Interviewer: The target is a tetratricopeptide repeat protein from Enterobacter: MSAKGLGVEVDYHKAFEFYMKSALRNYAQAQNNVAFCYVSGQGVKKDYSKAMEWYLKAAQQNHAEAQNNIGVMYEKAEGIPQDYAQVMTWYLKAASNGNANAKKNIGNLYYYGKGVPQDYAKAMEWYESIKNTDIYLPE

The starting nanobody, numbered sequentially like the target, is: DVQLVESGGGLVQPGGSLRLSCAASESIAGIKFLAWYRQGPGEQRELVAVIVGNDKTSYADSVKGRFTISRDNAKNMVYLLMSNLRPEDTAVYYCNRARGGPWGQGTQVTVSS

This is the structural model for those sequences.
Amino acid sequence: MSAKGLGVEVDYHKAFEFYMKSALRNYAQAQNNVAFCYVSGQGVKKDYSKAMEWYLKAAQQNHAEAQNNIGVMYEKAEGIPQDYAQVMTWYLKAASNGNANAKKNIGNLYYYGKGVPQDYAKAMEWYESIKNTDIYLPE
Amino acid sequence: DVQLVESGGGLVQPGGSLRLSCAASESIAGIKFLAWYRQGPGEQRELVAVIVGNDKTSYADSVKGRFTISRDNAKNMVYLLMSNLRPEDTAVYYCNRARGGPWGQGTQVTVSS
């Protein structure tokens, strides 16, 4: 397994090959990692269509980080048109599976009024739902 | 720990008004999120109003148009002006910073019907 940032040069190609072997064996975390490699172009040529394909495989296994990352792809229009209804749908799935970043992202949708009317009270409810009481508040 | 002490509750008739006060033990000028919550009999505590910075406010749907949150940084006070009160507003009211520390004793508001 290639180590990221542990005092050695990061070898994205080796990391991608490792993730792909595990992803083909239907390991959800590896599928999420493969998708991220395609989003970022790390170890493989950037390809948003393949990224979505691999995120969906992980998300179908209730992988919360993958569900959040699908929401991010819709929010940033990465290979698909921006669609805040889809953003909210995927963030809600991730949040229901305990993903703290998804809860923060939903809070931000309300805080900035993206796809929903701006509502600081609803934003606060979502921020407050994040465990460990560290506040994930916008600046 | 910033300590927040609620006061100003009482018994009021439907349609009446009250102003709740929340006195802080330290300066609130640097606290970005301040809020009022309430807990009715047998209910979970719910957020009713929030003020972000000095002037951005938002309200729960159940109190919109009737309640106004404000802050006075010079006096280290947070206020909740409640108007057109209804029996369902009966609750213990608490102020806190967002995701803040321990809850205070609260102040009881009872709207008789």
């Amino acid at each position: 397994m290639s180590a990221k940032g542990l005092g050695v040069e990061v070898d994205y190609h080796k990391a991608f090959e490792f993730y792909m072997k595990s992803a083909l064996r239907n390991y959800a975390q590896a599928q999420n990692n493969v998708a991220f490699c395609y989003v970022s172009g790390q170890g493989v040529k950037k390809d948003y269509s393949k990224a979505m394909e691999w995120y969906l495989k992980a998300a179908q296994q209730n992988h919360a980080e993958a569900q959040n990352n699908i929401g991010v792809m819709y929010e940033k229009a990465e290979g698909i048109p921006q669609d805040y209804a889809q953003v909210m749908t995927w963030y809600l799935k991730a949040a229901s599976n305990g993903n703290a970043n998804a809860k923060k992202n939903i809070g931000n949708l309300y805080y900035y009024g993206k796809g929903v009317p701006q509502d600081y009270a609803k934003a606060m409810e979502w921020y407050e739902s994040i465990k460990n009481t560290d506040i994930y508040l916008p600046e | 720990d910033v300590q927040l002490v609620e006061s100003g509750g009482g018994l009021v008739q439907p349609g009446g008004s009250l102003r709740l006060s929340c006195a802080a033990s330290e300066s609130i000028a640097g606290i970005k999120f301040l809020a009022w919550y309430r807990q009715g009999p047998g209910e979970q505590r719910e957020l009713v109003a929030v003020i972000v910075g000095n002037d951005k406010t938002s309200y729960a749907d159940s109190v919109k148009g009737r309640f106004t949150i404000s802050r006075d940084n010079a006096k280290n006070m947070v206020y909740l002006l409640m108007s057109n009160l209804r029996p369902e507003d009966t609750a213990v009211y608490y102020c806190n910073r967002a995701r803040g520390g321990p809850w205070g004793q609260g102040t009881q508001v009872t709207v008789s019907s």

Designer: Every structure and binding outcome here is a computer prediction, not a measurement.

Interviewer: Consider G101→R in the binder's CDR3, where the glycine has no lasting target contact. Does it raise, lower or preserve predicted binding?

Designer: It preserves it. The arginine finds no steady partner either, which probably explains the tie. We keep the starting design.

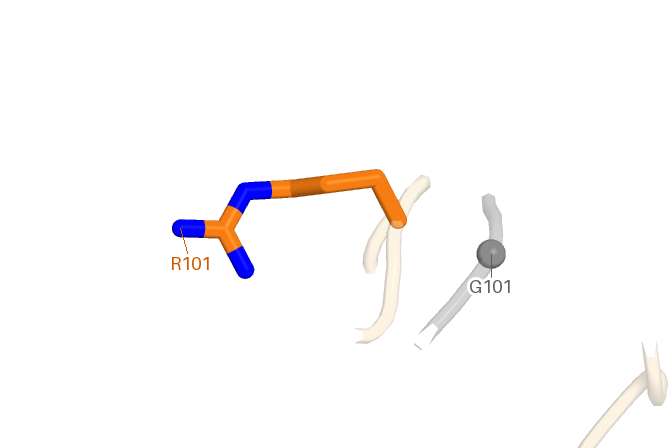
G101→R, with no target residue near enough to draw; close-ups show old side chains gray, new ones orange and target residues blue. These views use one predicted model apiece and draw its polar contacts as dashes; only those that persist from model to model count as bonds in the text.

Interviewer: Next come F33→L and R99→Y. The binder's F33, in CDR1, rests against the target's Y111, M124 and L137, while its R99, in CDR3, grazes E128, T133 and I135. Is the predicted effect enhancing, neutral or detrimental?

Designer: Detrimental, so both are dropped. The variant has no reliable pose. Losing the ring at 33 may matter, but either edit could be responsible.

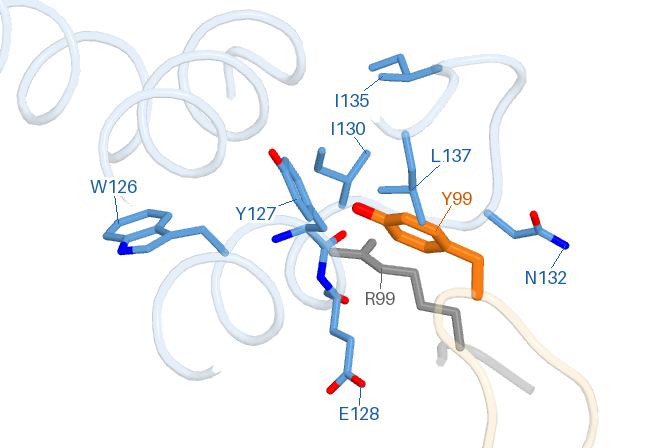
R99→Y, with target residues including Y127, E128, I130 and L137.

Interviewer: Are F33→S and R99→V, replacing those same residues, harmful or helpful to the modelled complex?

Designer: Harmful, and neither stays. No clear placement emerges. Both side chains shrink, possibly leaving gaps, though their effects can't be separated.

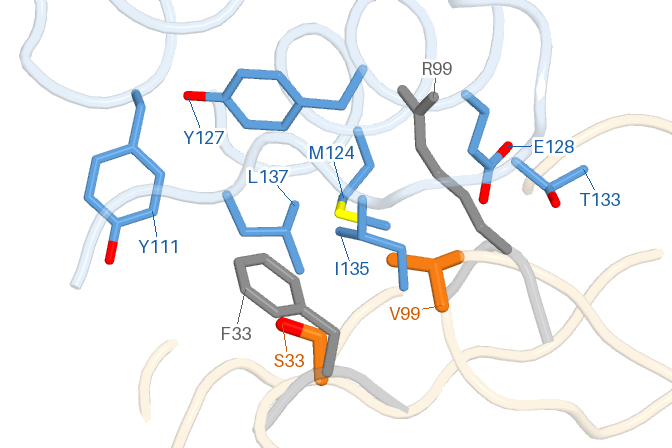
R99→V and F33→S laid onto the earlier pose, with the target's Y111, M124, E128 and L137.

Interviewer: The binder's S58, in CDR2, hydrogen-bonds to the target's D119 and the backbone of Y120 and A121, also packing against those last two. With S58→N and R99→N, is expected binding weaker or stronger?

Designer: Weaker, most likely, so we discard them. The pose is uncertain. Asparagine may be too big for serine's snug site, but the edit at 99 confounds that reading.

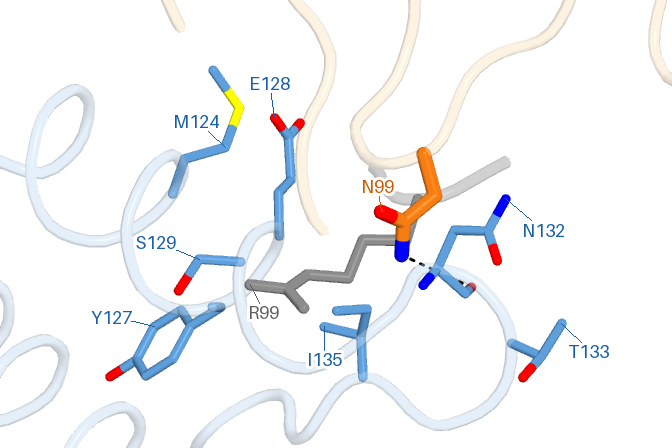
R99→N, with target residues including E128, N132, T133 and I135.

Interviewer: Consider F33→A with S58→Y, which alters the contacts around both M124 and Y120 on the target. What happens to predicted binding?

Designer: It falls, and the starting design stands. There is no dependable pose. Removing a ring at 33 could leave a hole, and adding one at 58 could crowd the target.

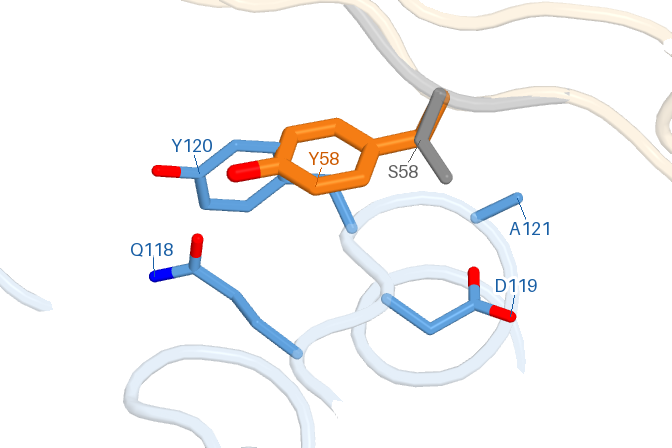
S58→Y laid onto the earlier pose, with the target's Q118, D119, Y120 and A121.

Interviewer: How would you classify F33→S alone, replacing the ring that meets the target's Y111, M124 and L137?

Designer: Detrimental in the prediction, so phenylalanine stays. This one edit is enough to unsettle the pose. A small polar side chain presumably can't cover that hydrophobic patch.

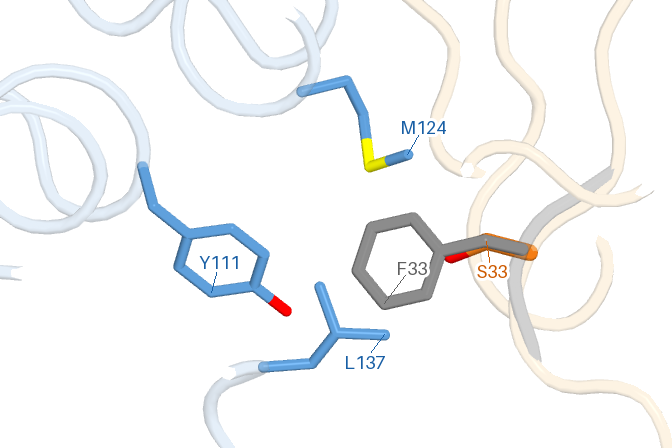
F33→S laid onto the earlier pose, with the target's Y111, M124 and L137.

Interviewer: The binder's A98, in CDR3, also touches the target's M124. Is pairing F33→T with A98→R predicted to harm or help?

Designer: To harm, and both are set aside. With no trustworthy pose, I can only suspect the missing ring, a charge placed beside methionine, or both.

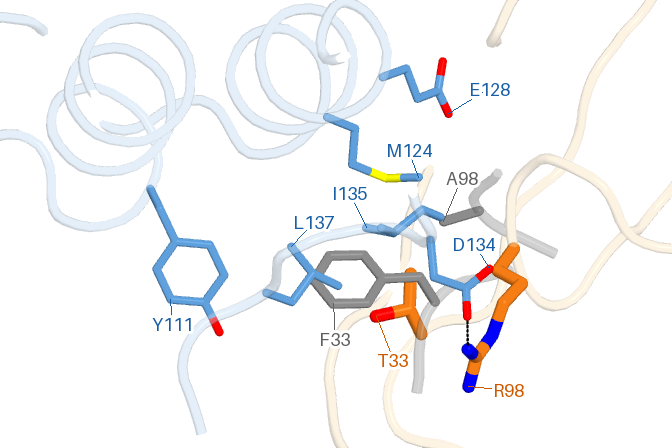
F33→T and A98→R, with target residues including Y111, M124, E128 and L137.

Interviewer: Would A98→L alone, changing that contact with M124, bind weaker or stronger than the best design so far?

Designer: Much stronger, by prediction, and it becomes the best design so far. Leucine reaches the target's M124, Y127, E128 and L137, apparently filling space that alanine leaves empty.

The surroundings shift too. The binder's A35 now meets M124, K32 hydrogen-bonds to Y111, and R99 bonds to the backbone of N132. F33 trades L137 for Y127, and S58 loses its hydrogen bonds to D119 and A121.

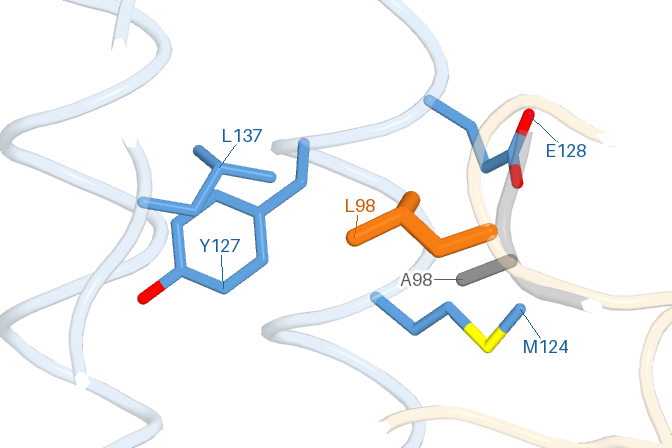
A98→L, with the target's M124, Y127, E128 and L137.

Interviewer: Consider F33→V with Y59→I. The binder's F33 now lies against Y111, M124 and Y127, and its Y59, in CDR2, only brushes A121. Do they raise, lower or preserve predicted binding?

Designer: They lower it sharply and aren't kept. No convincing pose remains. Valine may be too short to replace the ring, although Y59→I could contribute.

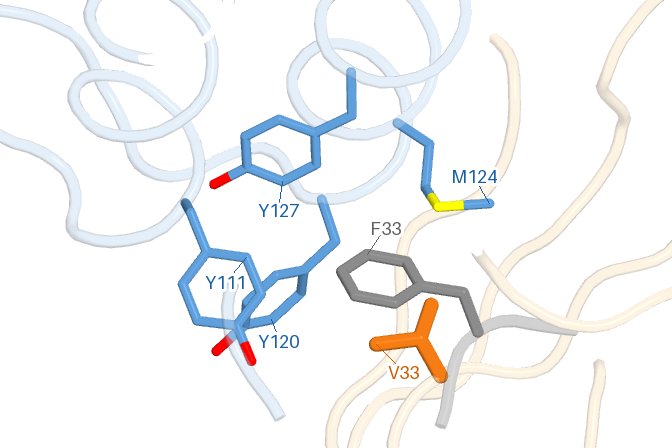
F33→V, with the target's Y111, Y120, M124 and Y127.

Interviewer: Now F33→W, at that same patch, with T57→R in CDR2, where threonine skims the target's Y120. Enhancing, neutral or detrimental?

Designer: Neutral in the prediction, so the A98→L design stands. Tryptophan keeps phenylalanine's partners, adds Y120 and hydrogen-bonds to the backbone of P138. R57 still hardly meets Y120, and the binder's V52 loses Y111. The site seems to accept a larger aromatic ring, with no net gain for this pair.

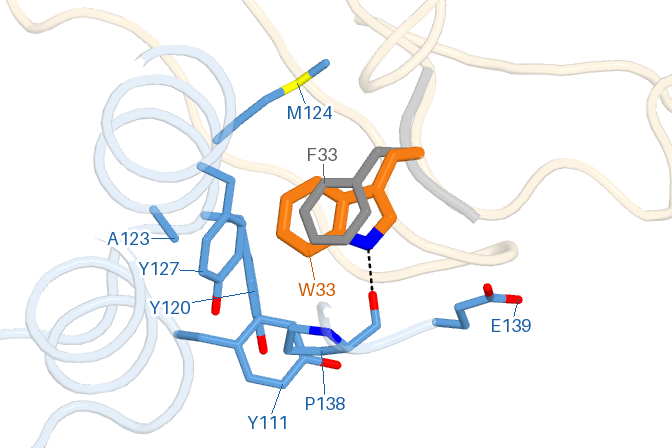
F33→W, with target residues including Y111, Y120, M124, Y127 and P138.

Interviewer: The binder's K56, in CDR2, leans on the target's Y120. Is K56→Y harmful or helpful?

Designer: Very harmful to the modelled complex, so lysine stays. The variant has no settled pose. Perhaps lysine's flexible, positively charged chain suits Y120's ring in a way a rigid tyrosine cannot.

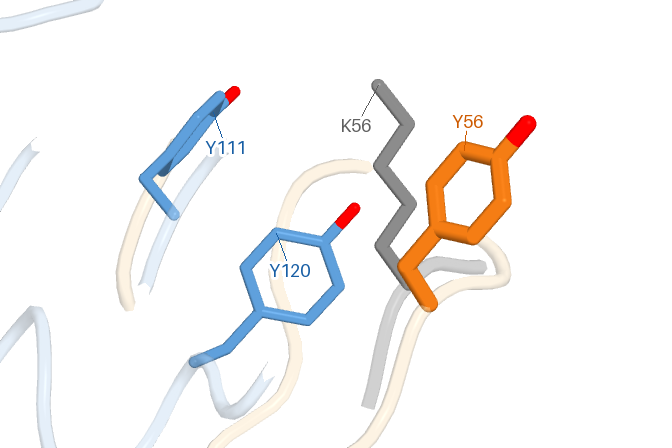
K56→Y, with the target's Y111 and Y120.

Interviewer: Take K32→P with R99→Y. The binder's K32, in CDR1, hydrogen-bonds to Y111 and the backbone of E139, which it also lies against. R99 bonds through its own backbone to E128, and to the backbone of N132, T133 and I135. Weaker or stronger?

Designer: Far weaker, the prediction says, and both are dropped. No reliable pose is found. Proline cannot donate lysine's hydrogen bonds and may distort the loop, but the edit at 99 could also cost contacts.

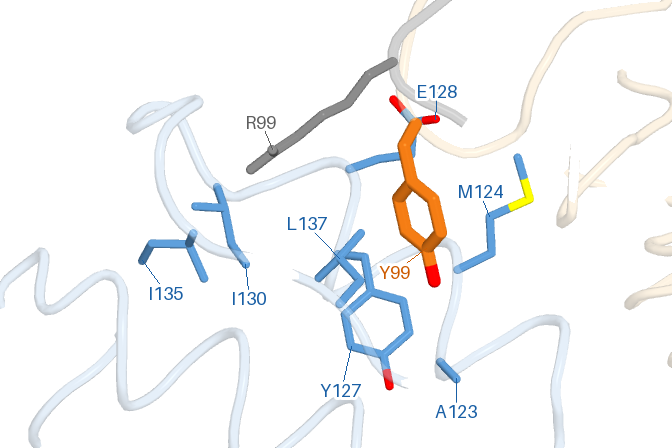
R99→Y laid onto the earlier pose, with target residues including Y127, E128, I130 and I135.

Interviewer: Consider S58→G with R99→W. The binder's S58 sits against D119, Y120 and A121, bonding to Y120's backbone, and R99 has the bonds just described. What happens to predicted binding?

Designer: It rises, making this the best design so far, with both edits joining A98→L. Tryptophan packs against the target's Y127, I130, K131 and L137 and hydrogen-bonds to Y127's backbone. Glycine only grazes Y120 and A121.

Elsewhere, the binder's G100 backbone bonds to K131 and Y37 packs against E128. However, its D61 approaches the like-charged D119, K32 loses its bond to Y111, and L98 loses L137. The broad ring may suit that largely nonpolar surface, or glycine may allow a closer fit. Neither edit is tested alone.

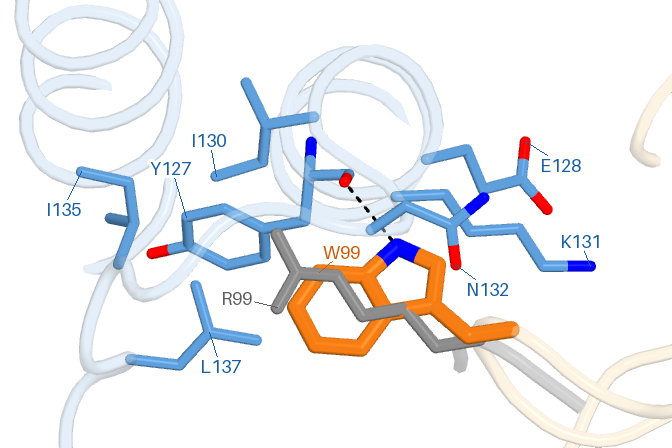
R99→W, with target residues including Y127, I130, K131 and L137.

Interviewer: Classify L98→N, where the binder's leucine nestles against M124, Y127 and E128. Enhancing, neutral or detrimental?

Designer: Strongly detrimental in the prediction, so leucine stays. Asparagine makes only glancing contact with M124 and E128. The binder's A35 loses M124, though W99 picks up E128. Since asparagine is close to leucine in size, the site probably needs hydrophobic character as well as bulk.

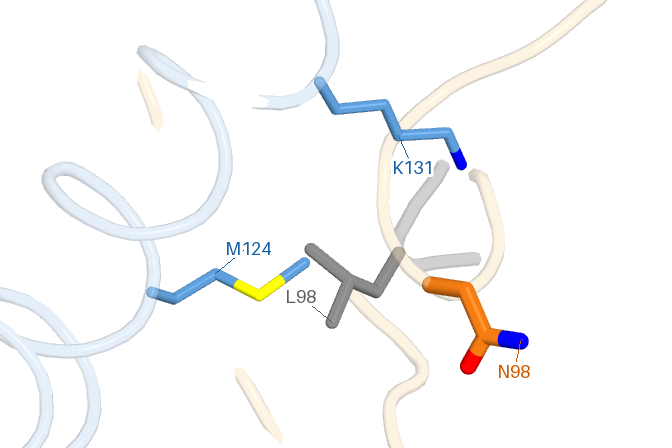
L98→N, with the old binder laid onto the new pose beside the target's M124 and K131.

Interviewer: The binder's K32 now only brushes Y111, P138 and E139. Is K32→W harmful or helpful?

Designer: Very harmful, as modelled, and it isn't kept. No clear pose survives. Lysine's slight contacts don't explain so large a drop, though tryptophan's bulk or the lost charge might.

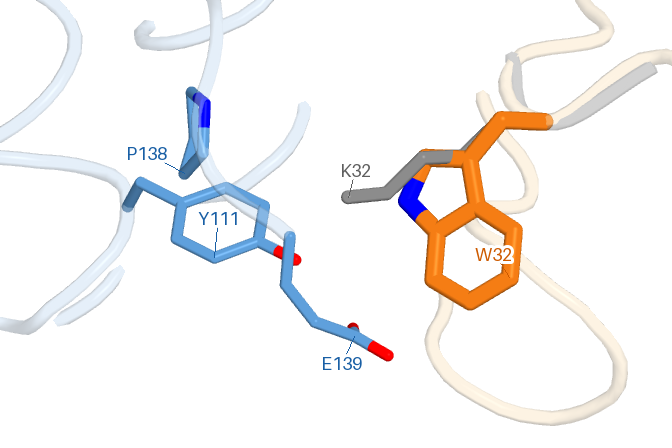
K32→W laid onto the earlier pose, with the target's Y111, P138 and E139.

Interviewer: Which design is best overall?

Designer: The one carrying S58→G, A98→L and R99→W. It has a confidently modelled interface and is predicted to bind far better than the start: DVQLVESGGGLVQPGGSLRLSCAASESIAGIKFLAWYRQGPGEQRELVAVIVGNDKTGYADSVKGRFTISRDNAKNMVYLLMSNLRPEDTAVYYCNRLWGGPWGQGTQVTVSS

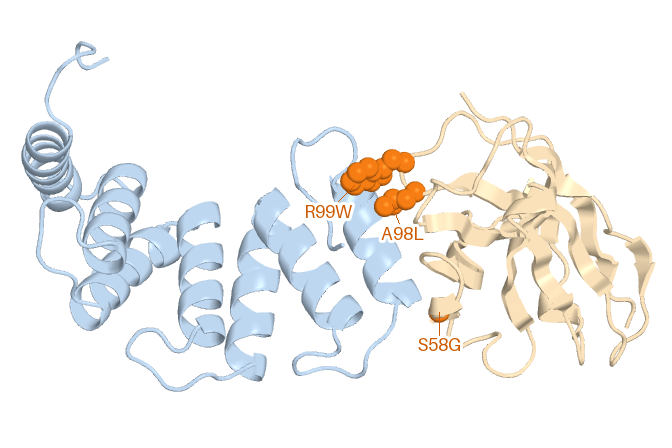
The whole final complex, with the target pale blue, the binder pale orange and the changed side chains as orange spheres.

Interviewer: What does this target want from a binder?

Designer: The predictions favor hydrophobic cover for its helical surface around Y111, Y120, M124 and Y127. That means an aromatic ring at binder position 33 and leucine at 98, the clearest single gain. Tryptophan at 99 extends the cover to I130, K131 and L137, and is favored together with glycine at 58.

Around these, the binder's A35, L47, V50 and V52 supply nonpolar packing, and K56 rests against Y120. Polar links complete the interface: Y37 hydrogen-bonds to E128, the G100 backbone bonds to K131, and K64 forms a salt bridge with D119.

The predictions argue against a small polar residue at 33, asparagine at 98, and aromatic replacements for K32 or K56. Larger side chains at 58 are doubtful, though they appear only in paired edits, and arginine at 101, away from the target, brings no predicted gain.